The target was a bacterial protein, Leucine rich repeat variant.

Target sequence, possibly a single domain: MFKGGISEEQNKDWFSDYIDAGSEFLDQQSVESIERLSMHAAPRVRRRLAENACCPQAILERLSRDSDAEVRSAVAANPATPVDLVFALALDTDATVRYAMAEDASLPAGVLRLLSRDDNPYVSCRARKTLALLRRKWRRSSEYAGQIIIGFPGTGNADDADHERSA

Starting nanobody (VHH) binder, numbered sequentially along the chain: QVQLVESGGGLVQAGGSLRLSCTASGRTLSIYIMAWFRQAPGKEREFLATVNWDSGSTYYMDSVKGRFTISRDKGKNTVYLQMDSLKPEDTAVYYCTAIVRDFDFILYWGQGTQVTVSS

Predicted structure:
Amino acid sequence: MFKGGISEEQNKDWFSDYIDAGSEFLDQQSVESIERLSMHAAPRVRRRLAENACCPQAILERLSRDSDAEVRSAVAANPATPVDLVFALALDTDATVRYAMAEDASLPAGVLRLLSRDDNPYVSCRARKTLALLRRKWRRSSEYAGQIIIGFPGTGNADDADHERSA
Amino acid sequence: QVQLVESGGGLVQAGGSLRLSCTASGRTLSIYIMAWFRQAPGKEREFLATVNWDSGSTYYMDSVKGRFTISRDKGKNTVYLQMDSLKPEDTAVYYCTAIVRDFDFILYWGQGTQVTVSS
Repeated sequence: MFKGGISEEQNKDWFSDYIDAGSEFLDQQSVESIERLSMHAAPRVRRRLAENACCPQAILERLSRDSDAEVRSAVAANPATPVDLVFALALDTDATVRYAMAEDASLPAGVLRLLSRDDNPYVSCRARKTLALLRRKWRRSSEYAGQIIIGFPGTGNADDADHERSA
Repeated sequence: QVQLVESGGGLVQAGGSLRLSCTASGRTLSIYIMAWFRQAPGKEREFLATVNWDSGSTYYMDSVKGRFTISRDKGKNTVYLQMDSLKPEDTAVYYCTAIVRDFDFILYWGQGTQVTVSS
């Protein structure tokens, strides 16, 4: 339960809404209830909603504009978020959002490669590490399955071999 | 290989409007998303809005929602930013960007255009 900085009335409603936002059966909630949760004063409630795999795409679009960076990061990590919105979030002003995305191996390789060229060296370095881990896992799966693979998607650049070496 | 050229910046009084344009050029140009950023003096670059090139779907940060409108003309390879109800805090260099599909997804930047809003 959150402490400090929040009024007694806000705390009273906060806990019930927090649980509802995290429900596995969010589709049992009315559209009006979900919209209310998306506008909740407590960012932890909005973040929990953004983390919910059943969150409607319209709500994810709203939460992608949220003032709280952890809410926006949760939207980027949600598998239900449309891919073009994930690309827009890779442009986020806040480097903490871009860094959280850079360390997320579940994101499309194209998003990670975009982040690997980020102006912030912590973001770009992290994205390169994530891509290197994905490349190692992909090679291991190929060798185990005995398959010949034409290459890791998006590695058509002539200097890809240098990226496989450890720094 | 992609070049982005902004135009339409200038001096305007508070409450006024400006329309920025940005034209993309290059060989085998395959635009995925175009976006606008701005950078005020002494501040970090701020993301403002995107438009998906094919669908026309738009996305805005709350700071400009309702006052700014992003749009595109696919025939001219041009993205626009209509800026209404301008405030002195909108004074900045405005940058056009494009995410282009080439082997990979590559972000390109324009040179920027100055917008100055006087009180």

All structures were modeled, and every effect on binding was a prediction rather than a measurement.

The first mutant was Thr50Lys, in CDR2 of the binder, where the threonine rested against target Ala88. Predicted affinity decreased sharply, and the starting design remained the running best. No reliable bound pose emerged, probably because a long, charged lysine fitted poorly against this small nonpolar residue.

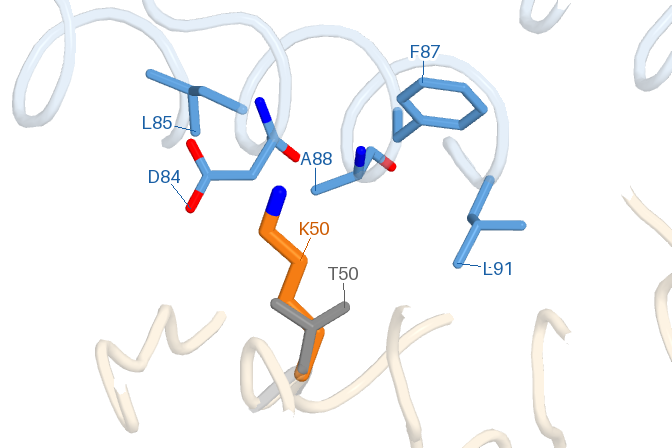
Thr50Lys overlaid on the earlier pose, with the old side chain in gray, the new one in orange, and target residues including Phe87, Ala88 and Leu91 in blue. Only one of the repeated predictions is pictured each time, with dashes for its possible hydrogen bonds; the discussion ignores those that don't recur across predictions.

Tyr59Phe/Ile99Leu/Leu107Ile combined three conservative mutations. In CDR2, Tyr59 hydrogen-bonded to the backbone of target Ser64 and lay against Ser64, Arg65, Leu85 and Ala88. In CDR3, Ile99 touched target Phe87 and Leu91, and Leu107 also met Leu91. The result was a large decrease in predicted affinity, with no dependable pose. The missing hydroxyl or the altered branching could have been responsible, but their effects could not be separated.

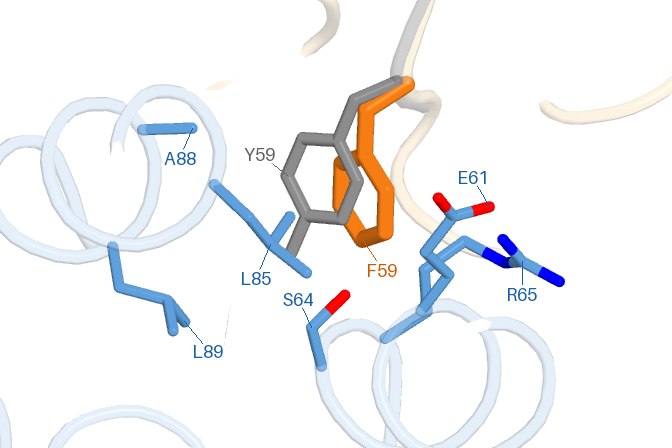
Tyr59Phe overlaid on the earlier pose, near target Ser64, Arg65, Leu85 and Ala88.

Ile99Gly removed the CDR3 side chain that touched target Phe87 and Leu91. Predicted affinity decreased greatly, and the binder could not be placed with confidence. Losing the isoleucine's fit against this hydrophobic patch likely mattered, and glycine may also have loosened the loop.

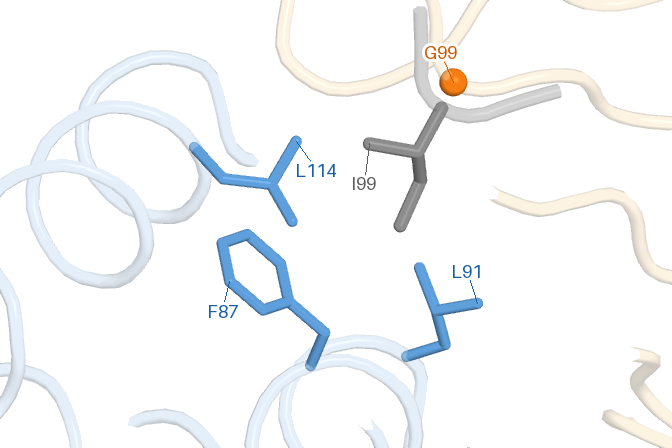
Ile99Gly overlaid on the earlier pose, with target Phe87, Leu91 and Leu114.

Phe103Gln put a polar amide in place of a CDR3 ring that had no persistent target contact. Predicted affinity was essentially unchanged, so the mutation was not kept. The glutamine found no steady partner either, and binder Tyr59 lost its contact with target Ala88. The ring at position 103 appeared dispensable.

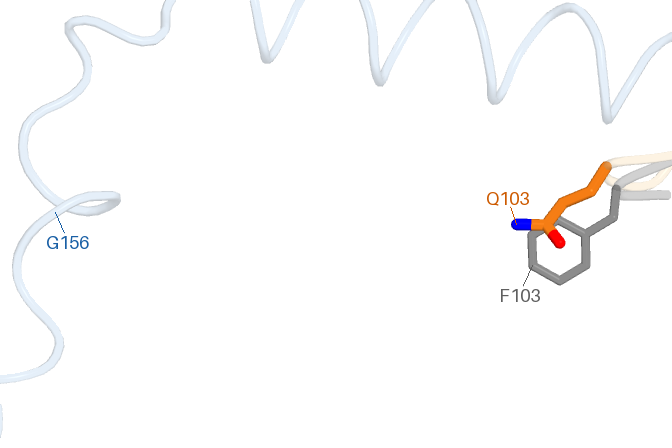
Phe103Gln, with target Gly156.

Tyr32Trp/Ile33Asn/Ile106Phe altered two loops. In CDR1, Tyr32 leaned on target Phe87, while Ile33 grazed Asp84 and Phe87. In CDR3, Ile106 only brushed target Leu114. This mutant showed a steep decrease in predicted affinity and gave no trustworthy pose. Extra bulk or new polarity beside Phe87 may have disturbed the fit, although no single mutation could be blamed.

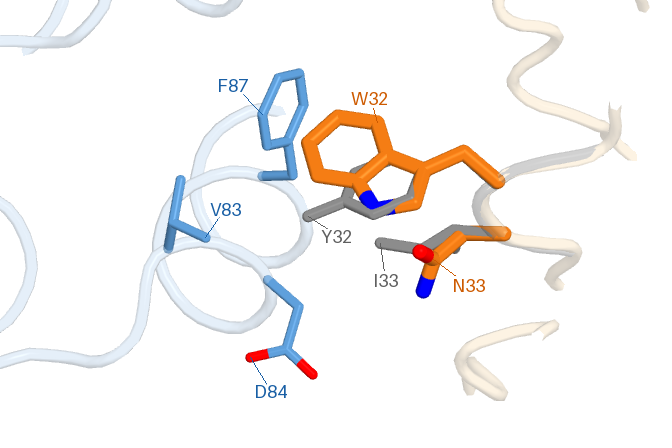
Tyr32Trp/Ile33Asn overlaid on the earlier pose, beside target Val83, Asp84 and Phe87.

Ile106Arg replaced the CDR3 isoleucine at the edge of target Leu114 with a long, positively charged side chain. Predicted affinity increased greatly, and this mutant became the running best. Arg106 lay against target Arg117 despite their like charges, and binder Asp104 gained a backbone hydrogen bond to that same residue. Arginines can stack, especially with a carboxylate nearby to offset the repulsion, so these contacts plausibly outweighed the marginal one that isoleucine had made.

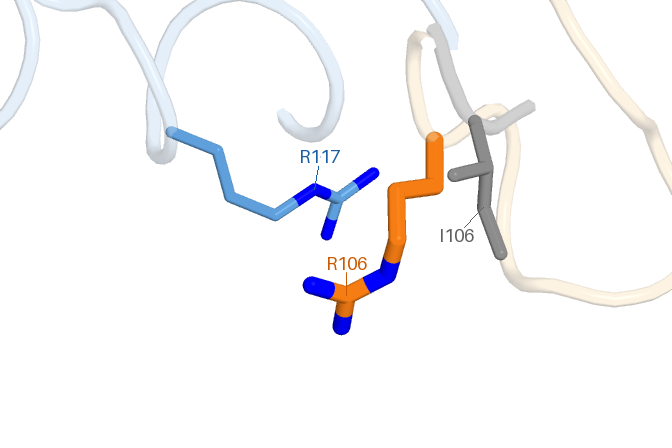
Ile106Arg, with target Arg117.

Leu29Ser, made on top of Ile106Arg, changed a CDR1 residue with no lasting target contact. An increase in predicted affinity followed, and the double mutant became the running best. Ser29 made no steady contact either, and the salt bridge from binder Asp62 to target Arg65 disappeared. The contacts did not explain the gain.

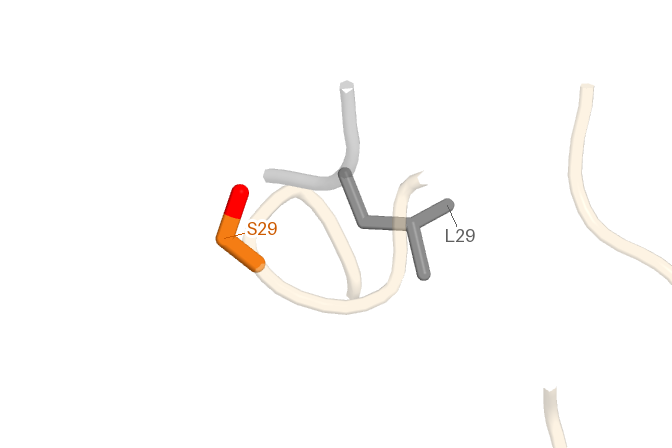
Leu29Ser, with no target residue close enough to be drawn.

Phe103Tyr added a hydroxyl to a CDR3 residue that, in the running best, now formed a backbone hydrogen bond with target Arg113. Predicted affinity stayed about level, and the mutation was not carried forward. Tyr103 kept that bond and also pressed against Arg113, while binder Arg106 renewed its close contact with target Arg117. These additions apparently contributed little, consistent with the earlier indifference to glutamine here.

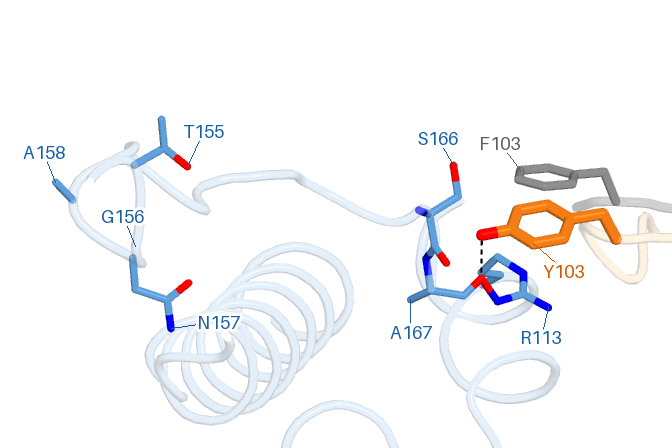
Phe103Tyr, with target residues including Arg113, Thr155, Asn157 and Ala158.

Phe105His changed the CDR3 ring that sat against target Phe87 and Gly110. There was a large decrease in predicted affinity, and no reliable pose was found. Histidine is aromatic but smaller and more polar than phenylalanine, which probably made it a poor match for this nonpolar surface.

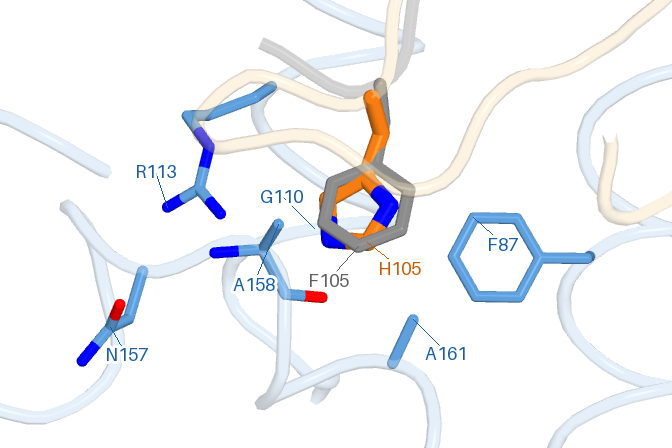
Phe105His overlaid on the earlier pose, near target Phe87, Gly110 and Arg113.

Leu107Phe enlarged the CDR3 leucine that had touched target Leu91 in the starting design. Predicted affinity decreased sharply. The model did not settle on a convincing pose, perhaps because a rigid ring could not fit the space that leucine occupied.

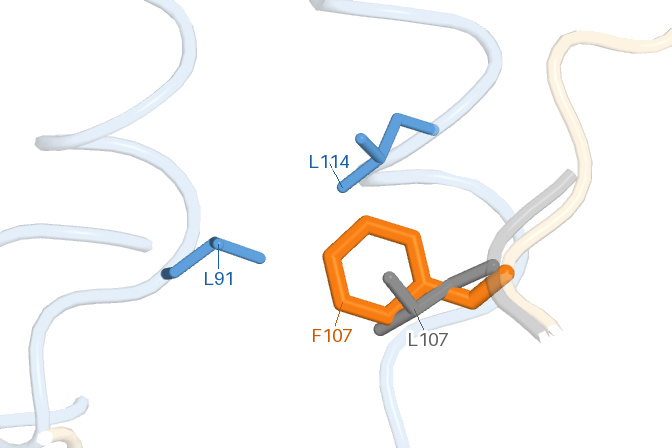
Leu107Phe overlaid on the earlier pose, with target Leu91 and Leu114.

Asp54Asn/Ser57Asn/Phe103Glu changed two CDR2 residues with no steady target contact, along with the CDR3 residue that made a backbone hydrogen bond with target Arg113. Predicted affinity increased, and all three mutations joined the running best. Asn57 formed a hydrogen bond to target Asp84, Asn54 remained without a partner, and Glu103 lost the Arg113 bond and only grazed target Arg117. Elsewhere, binder Asp104 settled against Arg113, while binder Ile99 eased away from target Leu91 and Leu114. The new hydrogen bond may have helped, as may a negative charge near the target's arginines, but no mutation was tested alone.

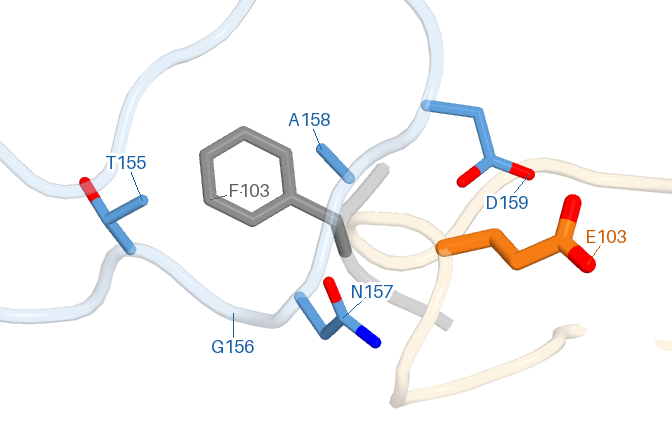
Phe103Glu, with the target stretch from Thr155 to Asp159.

Ile99Met put a longer, unbranched side chain at a CDR3 position that by now only skimmed target Phe87, Leu91 and Leu114. Against the new running best, predicted affinity decreased greatly. Met99 made firmer contact with Phe87, but the pose shifted. Binder Thr50 left target Ala88, binder Asn57 lost its bond to target Asp84, and binder Lys65 no longer rested on target Arg65. Together with the glycine result, this suggested that isoleucine's shape helped seat the binder even when its direct contacts were light.

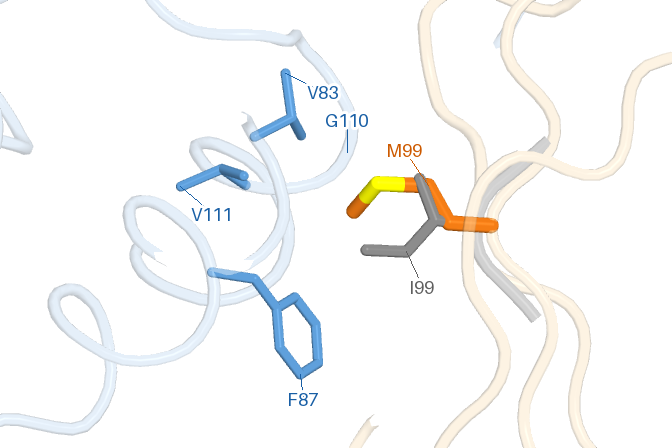
Ile99Met with the old binder overlaid on the new pose, near target Val83, Phe87, Gly110 and Val111.

Phe105Leu exchanged the ring lying on target Phe87 and Gly110 for a smaller aliphatic group. The decrease in predicted affinity was large. Leu105 reached both residues, but the binder moved. Its Tyr32 gained a hydrogen bond to target Asp84, its Ile33 and Asn57 lost their contacts there, and its Asp104 no longer lay against target Arg113. Leucine seemed to preserve the local contacts only at the expense of others.

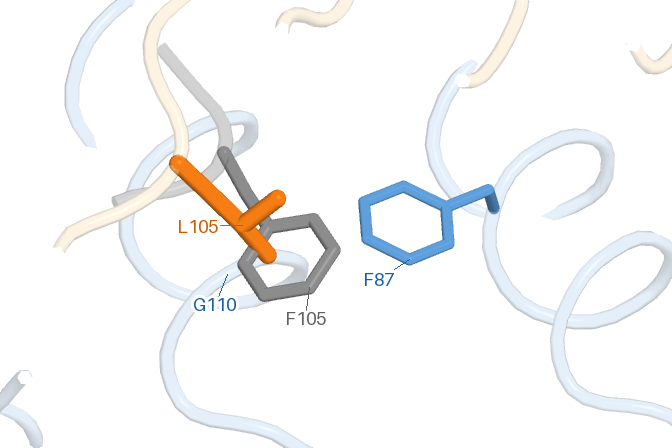
Phe105Leu with the old binder overlaid on the new pose, beside target Phe87 and Gly110.

Phe105Ser placed a small polar residue at the same contact with target Phe87 and Gly110. Again, predicted affinity decreased steeply. Ser105 retained only Gly110, and the pose shifted, disrupting the contacts of binder Thr50 and Asn57 with target Ala88 and Asp84, and the packing of binder Asp104 against target Arg113. Serine was probably too small to span the surface that the ring had covered.

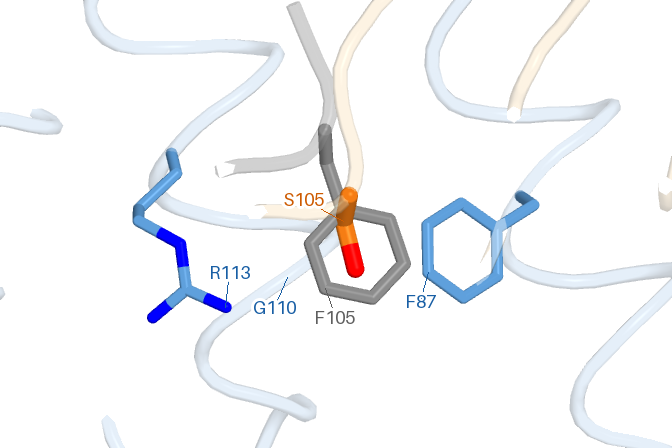
Phe105Ser, with target Phe87, Gly110 and Arg113.

Phe105Ile substituted a beta-branched hydrophobic residue for the ring on target Phe87 and Gly110. Predicted affinity decreased by a wide margin. Ile105 kept both contacts, reached target Leu114 and made a backbone hydrogen bond with target Arg117, while binder Ile99 regained target Leu91. However, binder Ile33 and Asn57 lost their hold on target Asp84, and binder Thr50 came off target Ala88. The gains in CDR3 apparently could not make up for the losses in the other two loops.

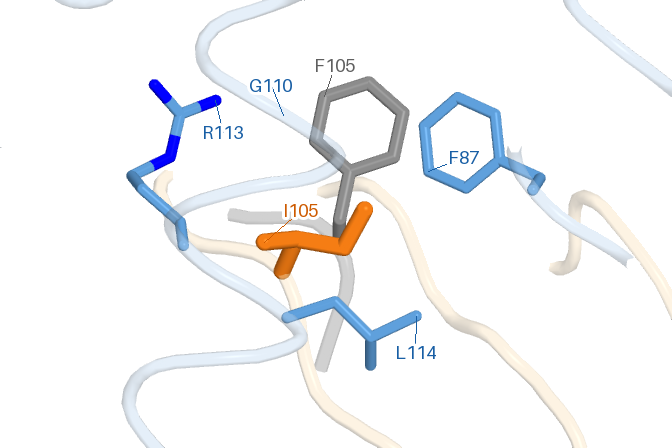
Phe105Ile, with target Phe87, Gly110, Arg113 and Leu114.

Tyr59Ser/Phe105Val/Arg106His shortened three binder side chains. Tyr59 covered target Leu85 and Ala88, Phe105 met target Phe87 and Gly110, and Arg106 sat near target Arg117. Predicted affinity decreased greatly, leaving the running best unchanged. Ser59 only brushed target Arg65, and His106 scarcely reached Arg117. Val105 kept Gly110 and gained target Leu114 and a backbone hydrogen bond with Arg117, but lost Phe87. Binder Arg101 now met Phe87, and binder Ile99 met target Leu91. Binder Asn57 and Asp104 lost their hydrogen bonds to target Asp84 and Arg117, respectively, and binder Lys65 came off target Arg65. Removing two aromatic contacts was a plausible cause, although the three mutations could not be disentangled.

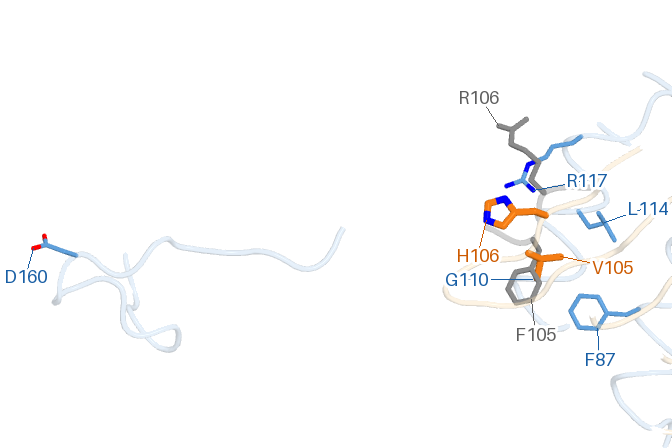
Phe105Val/Arg106His, near target Phe87, Gly110, Leu114 and Arg117.

The best design overall was Leu29Ser/Asp54Asn/Ser57Asn/Phe103Glu/Ile106Arg, with a confidently modeled interface and a large increase in predicted affinity over the start.

Final sequence: QVQLVESGGGLVQAGGSLRLSCTASGRTSSIYIMAWFRQAPGKEREFLATVNWNSGNTYYMDSVKGRFTISRDKGKNTVYLQMDSLKPEDTAVYYCTAIVRDEDFRLYWGQGTQVTVSS

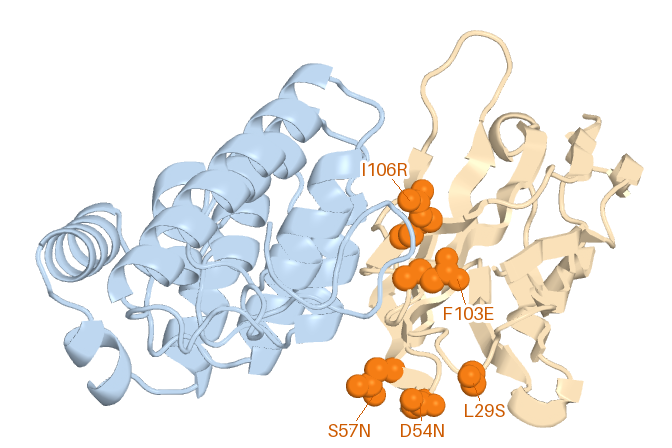
The whole final complex, with the target in pale blue, the binder in pale orange, and side chains that differ from the start as orange spheres.

The predictions favored a binder that closely fitted the target's nonpolar helical patch at Leu85, Phe87, Ala88 and Leu91. Binder Tyr32, Ile33 and Phe105 surrounded Phe87, Thr50 and Tyr59 covered Ala88, and framework Phe37 and Phe47 met Leu91. Among the residues tried, the models preferred phenylalanine at 105, isoleucine at 99, leucine at 107 and the compact threonine at 50.

Around that patch, the favored design supplied polar partners: binder Asn52 and Asn57 for target Asp84, binder Asp104 for target Arg113 and Arg117, and binder Arg45 for target Asp119. Arginine at binder position 106 gave the largest predicted gain from a single mutation, despite its positive neighbor. Serine at 29 helped for no evident reason, and position 103 tolerated varied chemistry. The predictions argued against lysine at 50, a ring at 107, and reshaping the side chains at 99 or 105, where even similar hydrophobic replacements cost contacts elsewhere in the interface.